Client: The target is the FAD assembly factor SdhE from a Gammaproteobacteria bacterium.
Target sequence: MSSPAAEYSELKWRCRRGMLELDILLNDYLDRHYATMSHEQGALFSEVLDYPDQVLLDLLLGNMQSSDVRVNSMITEIQKINQP
Starting binder, a nanobody: QVQLVESGGGLVQAGGSLRLSCAVSGRLPRGNAMGWFRQAPGKEREFVATIMTIYGVELYADSVKGRFTISRDTAKNMVFLQMNSLKIEDTALYYCAVINRNIDGLSSRAEDYDYWGQGTQVTVSS

In silico complex, binder last:
């Protein structure tokens, strides 16, 4: 049933939050990294996708941080889509 | 029903460190938040830091970011505030507070917190 990482289709579906900025950032991150994601990175991304939308938004805006340094690193990577 | 007891306050020199603890008794919803506020004499109560217990997501006041670290021990129902690089302006009565609800985001507003401790005094000297 489950793979070492969540299947692309499942992750892609979960990236749709109904908030344009979140949807763009999460989808672009997934598409940029899915082919090279380790099992551990995929599991972490799946965990982050379980966060409430407001929490994800606040993390991406820099208003909040995680106590897990791996999550903070992932948030930084997600943020890069709009950097010059 | 929910009781909070702070400890770890005291007198410390500027540049020093101090660790506050808050023991929470009673039952809290899994998606709660635990935080710290402070009040200096003649000033309004000020937000310091808070953590969303289930996700480990943290929010800090700008004045303490990089110097203070909030953490929790879910098994012991405790929250901590590690305070480094202390300044004289950090002198205040520090209160532990909890949001006794499942939340979808963190709040820096005191009115959103349901239970409060009695406070522990932190005094920073030059």
């Amino acid at each position: 049933m489950s793979s070492p990482a969540a299947e692309y289709s499942e992750l892609k579906w979960r990236c749709r939050r109904g908030m344009l900025e979140l949807d763009i950032l999460l989808n672009d991150y997934l598409d940029r990294h899915y082919a090279t994601m380790s099992h551990e990175q995929g599991a972490l991304f799946s965990e982050v996708l379980d966060y409430p939308d407001q929490v994800l938004l606040d993390l991406l805006l820099g208003n909040m941080q995680s106590s897990d340094v791996r999550v903070n690193s992932m948030i930084t990577e997600i943020q890069k889509i709009n950097q010059p | 029903q929910v009781q909070l007891v702070e400890s770890g306050g005291g007198l410390v020199q500027a540049g020093g460190s101090l660790r506050l603890s808050c023991a929470v008794s009673g039952r809290l919803p899994r998606g709660n938040a635990m935080g710290w506020f402070r009040q200096a004499p003649g000033k309004e109560r000020e937000f310091v830091a808070t953590i969303m217990t289930i996700y480990g997501v943290e929010l800090y006041a700008d004045s303490v970011k990089g110097r203070f670290t909030i953490s929790r021990d879910t098994a012991k129902n405790m929250v901590f505030l590690q305070m480094n690089s202390l300044k004289i302006e950090d002198t205040a009565l520090y209160y532990c507070a909890v949001i006794n609800r499942n939340i979808d985001g963190l709040s820096s507003r005191a009115e959103d917190y349901d239970y409060w401790g009695q406070g522990t005094q932190v005094t920073v000297s030059s």
Every structure and every binding outcome discussed here is a computer prediction, not a laboratory measurement.

Client: Take Y55K first, counting residues sequentially along the chain. Y55 sits in the binder's CDR2, where its ring rests against the target's Y51 and P52. Is there any predicted binding benefit from a lysine there?

Consultant: None; it's a liability, with predicted binding far weaker than the parent's. The model no longer settles on a placement for K55, so no new contacts can be read. A likely reason is that lysine lacks the flat aromatic face that suits a tyrosine and a proline. The starting design remains the parent.

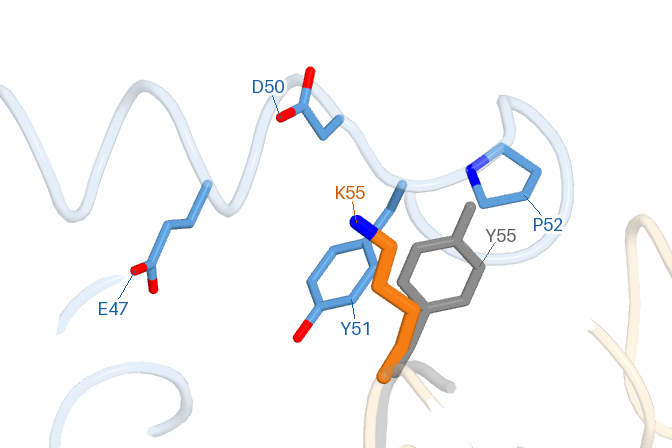
Close-up of Y55K, with the old side chain in gray, the new one in orange and the target's E47, D50, Y51 and P52 in blue. Dashes in these pictures mark polar contacts in a single prediction; the description keeps to bonds found in a majority of the models.

Client: Next is E58F, also in CDR2. E58 pairs backbone to backbone with the target's Q65, adds a hydrogen bond from its side chain to Q65, and lies against Q65 and S67. Does the variant bind more tightly than the parent in the prediction?

Consultant: No; predicted binding is much weaker. F58 has no reliable modelled position, so its contacts are unknown. Perhaps a broad, rigid ring fits poorly where a slim, flexible chain lay. The parent is unchanged.

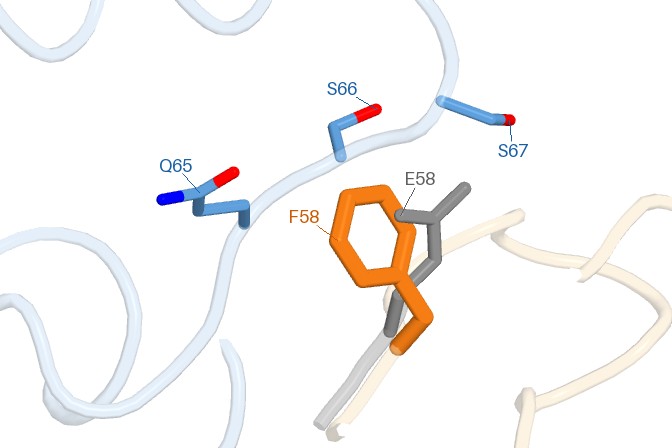
Close-up of E58F beside the target's Q65, S66 and S67.

Client: Now CDR3, with L106W. L106 makes a hydrophobic contact with the target's M64. What's the predicted binding verdict?

Consultant: Unfavorable: the variant is predicted to bind far more weakly. The model can't place W106 with any certainty. Tryptophan is also hydrophobic, so greasiness alone doesn't seem to be enough; its much larger size may be the problem. The parent stays as it was.

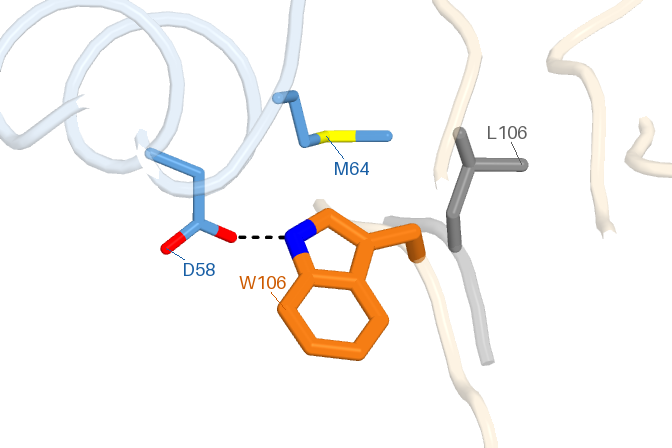
Close-up of L106W beside the target's D58 and M64.

Client: N102D is another CDR3 mutation. N102 has no lasting contact with the target. Is adding a negative charge here bad news for predicted binding?

Consultant: Neither good nor bad: predicted binding is about the same. D102 makes no lasting contact either, which probably explains why the new charge matters so little. With no gain to keep, the parent isn't replaced.

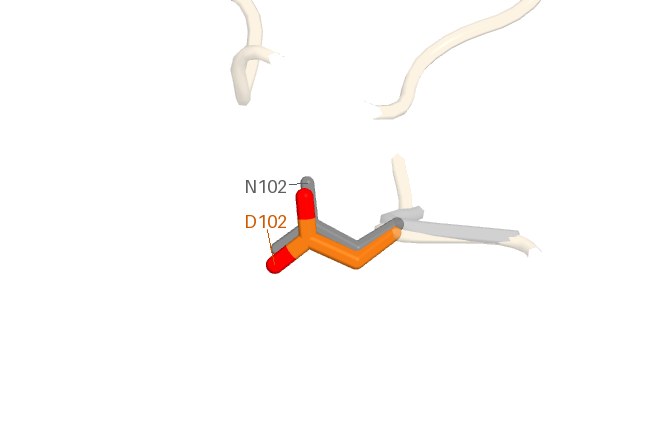
Close-up of N102D, with no target residue near enough to be drawn.

Client: Back to position 58, with E58D. The parent's glutamate has its backbone pairing and side-chain hydrogen bond with the target's Q65, and also touches S67. Aspartate keeps the negative charge on a shorter side chain. Is the variant predicted to attach better than before?

Consultant: No, it is predicted to attach far less well. D58 doesn't settle into a dependable position in the model. Since the charge is the same, the likely culprit is the shorter reach. E58 stays in the parent.

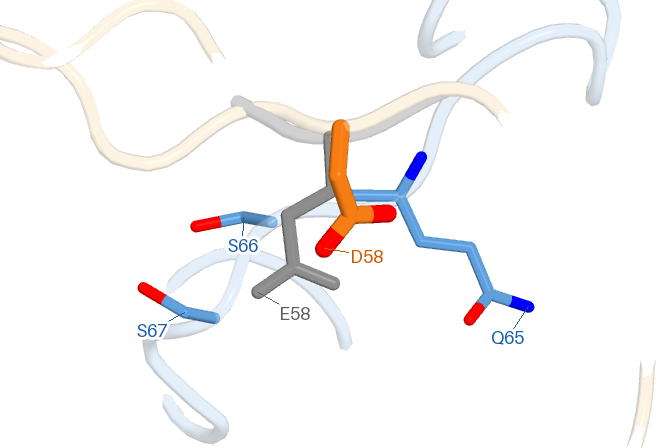
Close-up of E58D beside the target's Q65, S66 and S67.

Client: The next variant joins two neighboring CDR3 mutations, G105S and L106R. In the parent, G105 only grazes the target's V55, while L106 rests on M64. Is there any predicted binding benefit from the pair?

Consultant: None; predicted binding is weaker, though the drop is not among the largest. S105 now grazes the target's M64, and R106 has only slight contact with D58 and M64. Elsewhere, the binder's E58 gains a hydrogen bond to the target's S67. The likely cost is the loss of leucine's hydrophobic contact, but the two mutations aren't separated, so neither can be blamed alone. The parent holds.

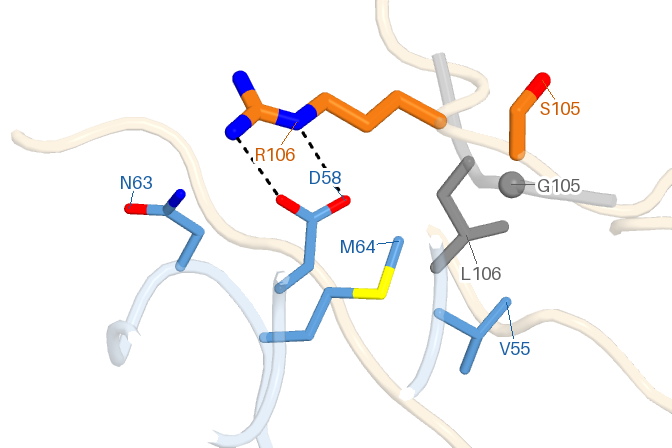
Close-up of G105S and L106R beside the target's V55, D58, N63 and M64.

Client: Also in CDR3, D104M replaces an aspartate that lies against the target's P52. Methionine is longer, uncharged and hydrophobic. Does this variant bind more tightly than the parent in the prediction?

Consultant: No; binding is predicted to be much weaker. The pose of M104 is too uncertain to give contacts. The change removes a charge and adds length at once, and either could matter; the contacts don't say which. D104 is kept.

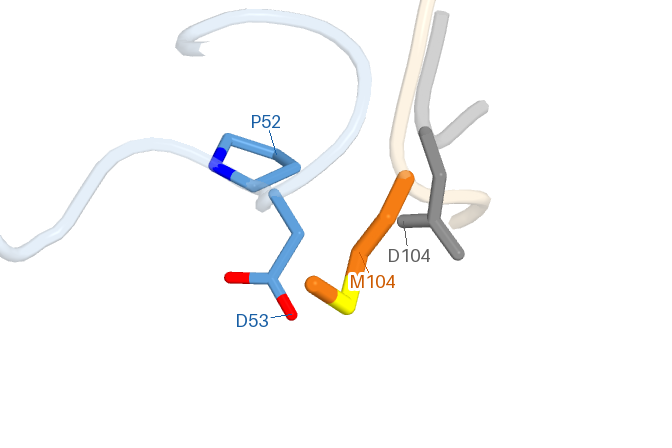
Close-up of D104M beside the target's P52 and D53.

Client: Here is another pair: P29A in CDR1 and Y55F in CDR2. P29 has no lasting contact with the target, and Y55 packs against the target's Y51 and P52. Y55F removes only a hydroxyl group. What's the predicted verdict?

Consultant: Favorable: stronger predicted binding. A29 still has no lasting contact, and F55 rests on the same Y51 and P52. Keeping the aromatic ring plausibly preserves that contact, but the contacts don't explain the gain, and the two mutations weren't tried apart. Both are carried forward, so the parent now has A29 and F55.

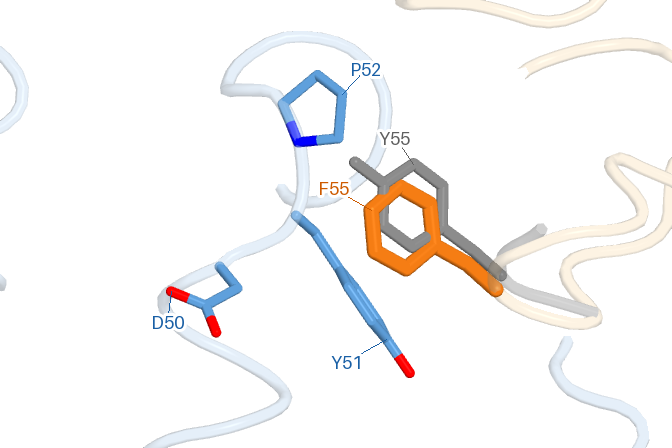
Close-up of Y55F beside the target's D50, Y51 and P52.

Client: On that new parent, the next variant combines G56R in CDR2 with L106Y in CDR3. G56 uses its backbone to hydrogen-bond with the target's S67, including a backbone-to-backbone bond. L106 sits against M64. Is this pair bad news for predicted binding?

Consultant: Yes, it's bad news: predicted binding is far weaker. Neither R56 nor Y106 has a trustworthy modelled position. Arginine puts a large side chain where there was none, which could disturb the close backbone pairing. Tyrosine is also bulkier than leucine, and the result doesn't divide the blame. The parent with A29 and F55 stands.

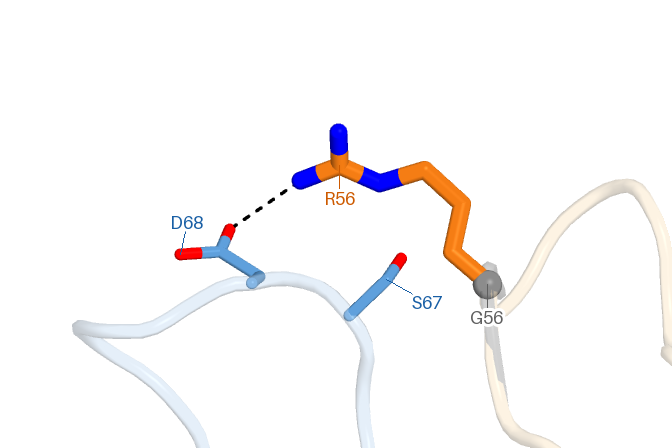
Close-up of G56R beside the target's S67 and D68.

Client: Two adjacent CDR2 mutations come next, V57N and E58R. V57 packs against the target's V55, L59 and M64. E58 has its backbone and side-chain hydrogen bonds with Q65, plus contact with S67. Is the variant predicted to attach better than before?

Consultant: No, it is predicted to attach far less well. The model is unsure where N57 and R58 lie. One mutation puts a polar side chain against a hydrophobic patch, and the other reverses a charge; either or both may be responsible. Neither is carried forward.

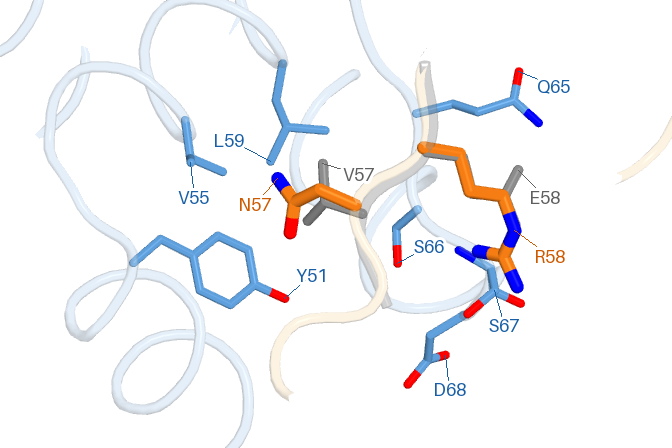
V57N and E58R, with the variant laid onto the earlier design's pose, beside the target's Y51, V55, L59, Q65, S66, S67 and D68.

Client: V57M comes together with G105L. V57 has the same hydrophobic contacts with the target's V55, L59 and M64, and G105 just brushes V55. Both new side chains are larger and hydrophobic. Any predicted binding benefit?

Consultant: None; the pair is a serious liability in the prediction. No firm placement emerges for M57 or L105. Added bulk may crowd one or both sites, but a paired test can't show which. The parent is unchanged.

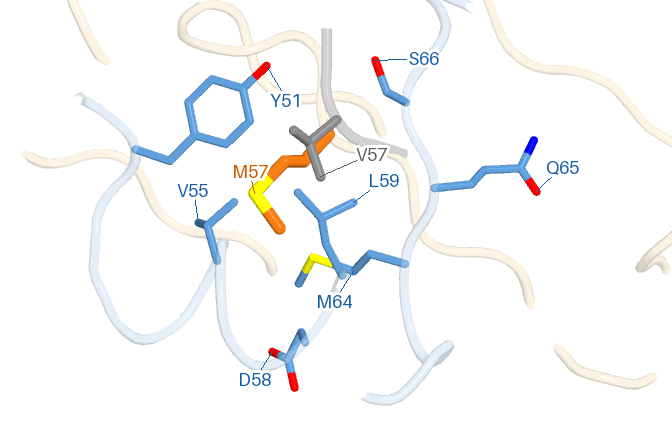
V57M, with the variant laid onto the earlier design's pose, beside the target's Y51, V55, D58, L59, M64, Q65 and S66.

Client: V57L tests position 57 alone. The parent's valine touches the target's V55, L59 and M64, and leucine is one carbon larger. Does the variant bind more tightly than the parent in the prediction?

Consultant: No; predicted binding is much weaker. This time the new residue can be placed: L57 touches the target's Y51, V55, L59 and S66, but no longer M64. Losing M64 may be part of the cost, although the contacts don't clearly account for so large a drop. V57 stays.

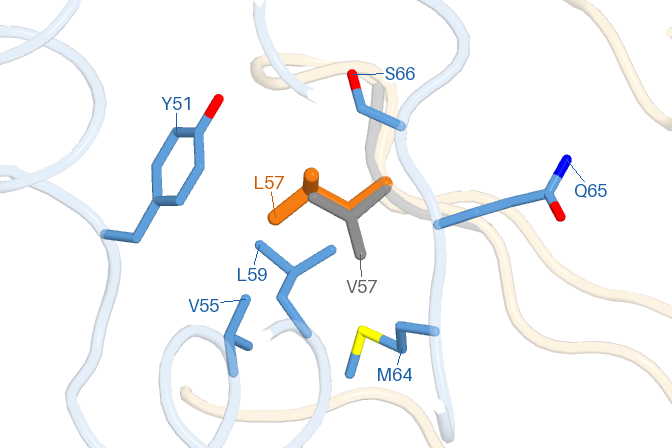
Close-up of V57L beside the target's Y51, V55, L59, M64, Q65 and S66.

Client: E58M returns to position 58. It gives up the negative charge and the side-chain hydrogen bond to the target's Q65, where E58 also has a backbone pairing and, with S67, side-chain contact. What's the predicted verdict?

Consultant: Indifferent: no real change in predicted binding. M58 keeps the backbone pairing with Q65 and lies against Q65, S66 and S67. A long, flexible side chain seems able to make up in packing for the lost hydrogen bond. Without a gain, the mutation isn't carried forward, and the parent keeps E58.

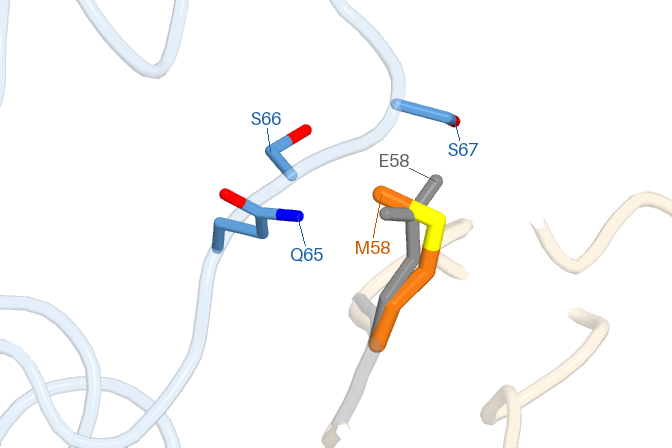
Close-up of E58M beside the target's Q65, S66 and S67.

Client: E58H puts a ring at the same place, which in the parent is still a glutamate bonded to the target's Q65 through backbone and side chain and touching S67. Is histidine bad news for predicted binding?

Consultant: Yes, it's bad news: predicted binding is far weaker. Yet H58 keeps the backbone pairing with Q65, touches Q65, S66 and S67, and gains a side-chain hydrogen bond to the backbone of S66. The binder's V57 also picks up the target's Y51. Against that, the binder's M52 loses its contact with V55, and Y60 loses Q65. Those losses around it may outweigh the local gains. E58 remains.

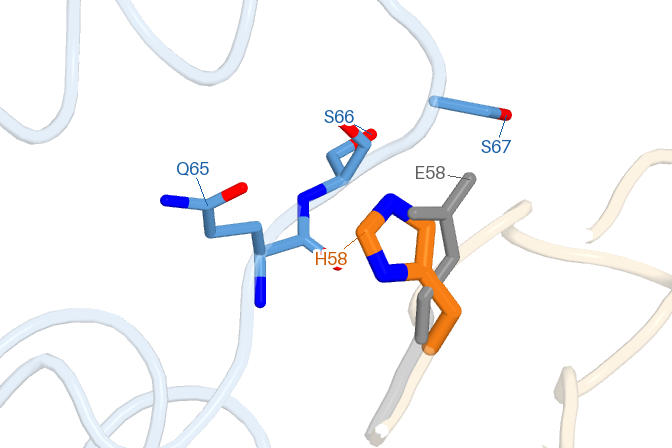
Close-up of E58H beside the target's Q65, S66 and S67.

Client: V57I swaps valine for a slightly larger side chain that, like valine, branches next to the backbone. V57 rests on the target's V55, L59 and M64. Is the variant predicted to attach better than before?

Consultant: Yes, it is predicted to attach better. I57 keeps all three of those contacts and adds the target's Y51 and S66. The extra carbon probably widens the hydrophobic contact, and unlike L57, I57 still reaches M64. V57I is carried forward, so the parent now has A29, F55 and I57.

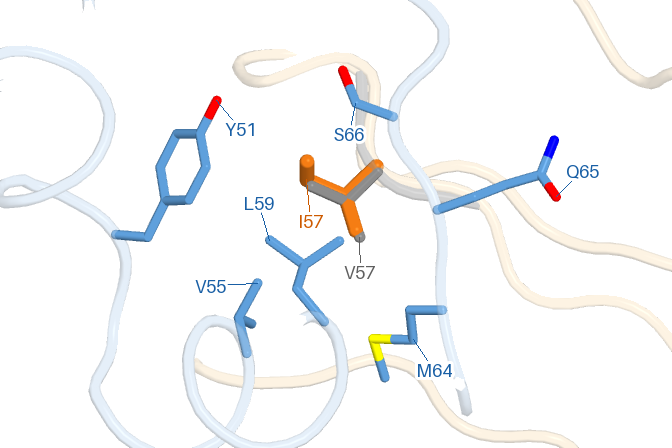
Close-up of V57I beside the target's Y51, V55, L59, M64, Q65 and S66.

Client: D104Y goes into this updated parent, where D104 has only light contact with the target's P52, Q54 and V55. Is there any predicted binding benefit from a large aromatic residue there?

Consultant: None; it's a liability, and predicted binding is far weaker. Y104 can't be positioned with confidence. As with D104M, a small, charged residue gives way to a bigger, uncharged one, so size, lost charge or both may be at fault. D104 stays in the parent.

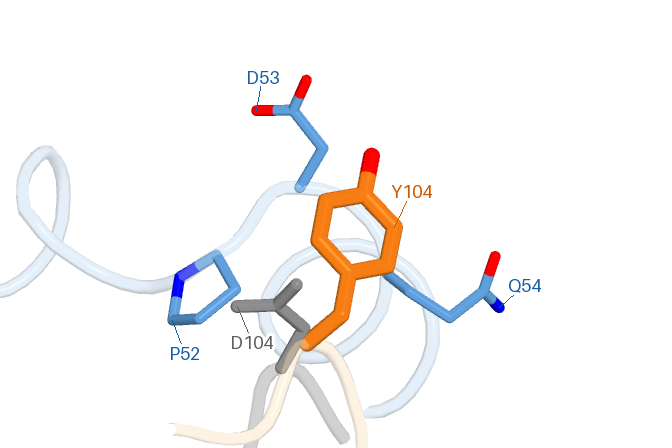
Close-up of D104Y beside the target's P52, D53 and Q54.

Client: G105T is a single mutation in CDR3. G105 makes only glancing contact with the target's V55. Does the variant bind more tightly than the parent in the prediction?

Consultant: Yes, the prediction is tighter binding. T105 now packs against the target's Q54. A modest side chain probably fills space that glycine leaves open. G105T is carried forward.

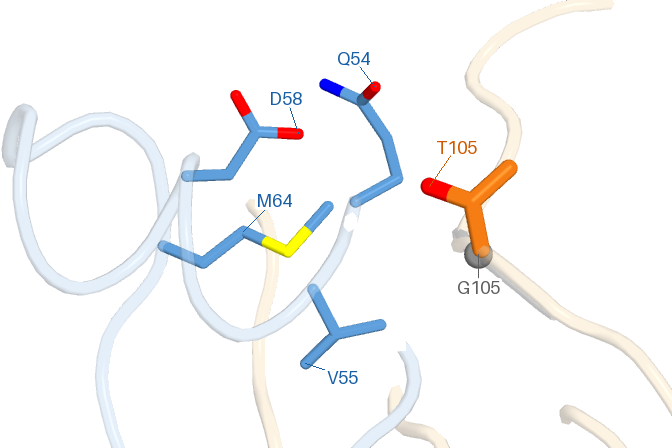
Close-up of G105T beside the target's Q54, V55, D58 and M64.

Client: Which design is the overall best, and how does it compare with the start?

Consultant: It is the starting nanobody with P29A, Y55F, V57I and G105T, and its predicted binding is far stronger than the starting design's.
Final design: QVQLVESGGGLVQAGGSLRLSCAVSGRLARGNAMGWFRQAPGKEREFVATIMTIFGIELYADSVKGRFTISRDTAKNMVFLQMNSLKIEDTALYYCAVINRNIDTLSSRAEDYDYWGQGTQVTVSS

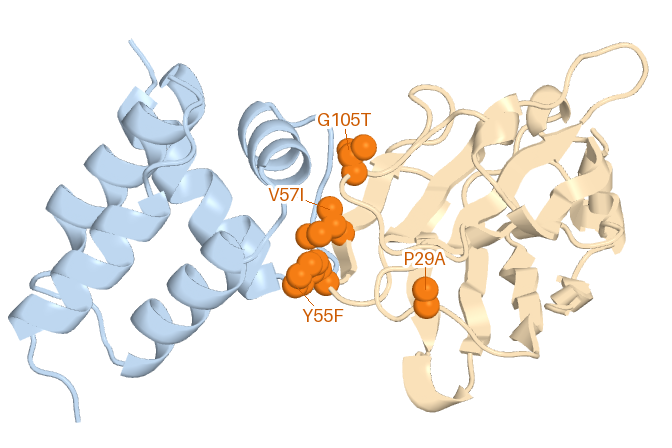
The whole final complex, with the target in pale blue, the binder in pale orange and the side chains that differ from the start as orange spheres.

Client: What, then, does this target want from a binder?

Consultant: The predictions favor a CDR2 that does most of the work, with CDR3 in support. Position 55 needs an aromatic ring against the target's D50, Y51 and P52; phenylalanine serves, though its gain came alongside P29A, and lysine fares badly. Position 56 is best left as glycine, whose backbone bonds to S67; arginine failed there, but only in company with L106Y.

Position 57 wants a branched hydrophobic side chain over the target's Y51, V55, L59, M64 and S66. Isoleucine beats valine, while leucine falls far behind, so hydrophobicity alone isn't enough. Methionine and asparagine also did poorly, each in a pair.

Position 58 favors a long, flexible side chain beside Q65 and S67. Glutamate and methionine are about equal; aspartate, phenylalanine and histidine are much worse, and arginine failed alongside V57N.

In CDR3, keep aspartate at 104, since methionine and tyrosine both cost a great deal. Threonine at 105 suits the target's Q54; serine and leucine did poorly there, but only in pairs. Leucine at 106 suits M64. Tryptophan is much worse, and arginine and tyrosine also lost ground in pairs.

M52, L59 and Y60 of the binder complete the modelled interface, touching the target's P52 and V55, M64, and Q65 respectively. They were never varied, so keeping them is the cautious choice. Above all, avoid bulk that disturbs the CDR2 backbone pairing, and don't count contacts alone: E58H gained some and was still predicted to bind far less well.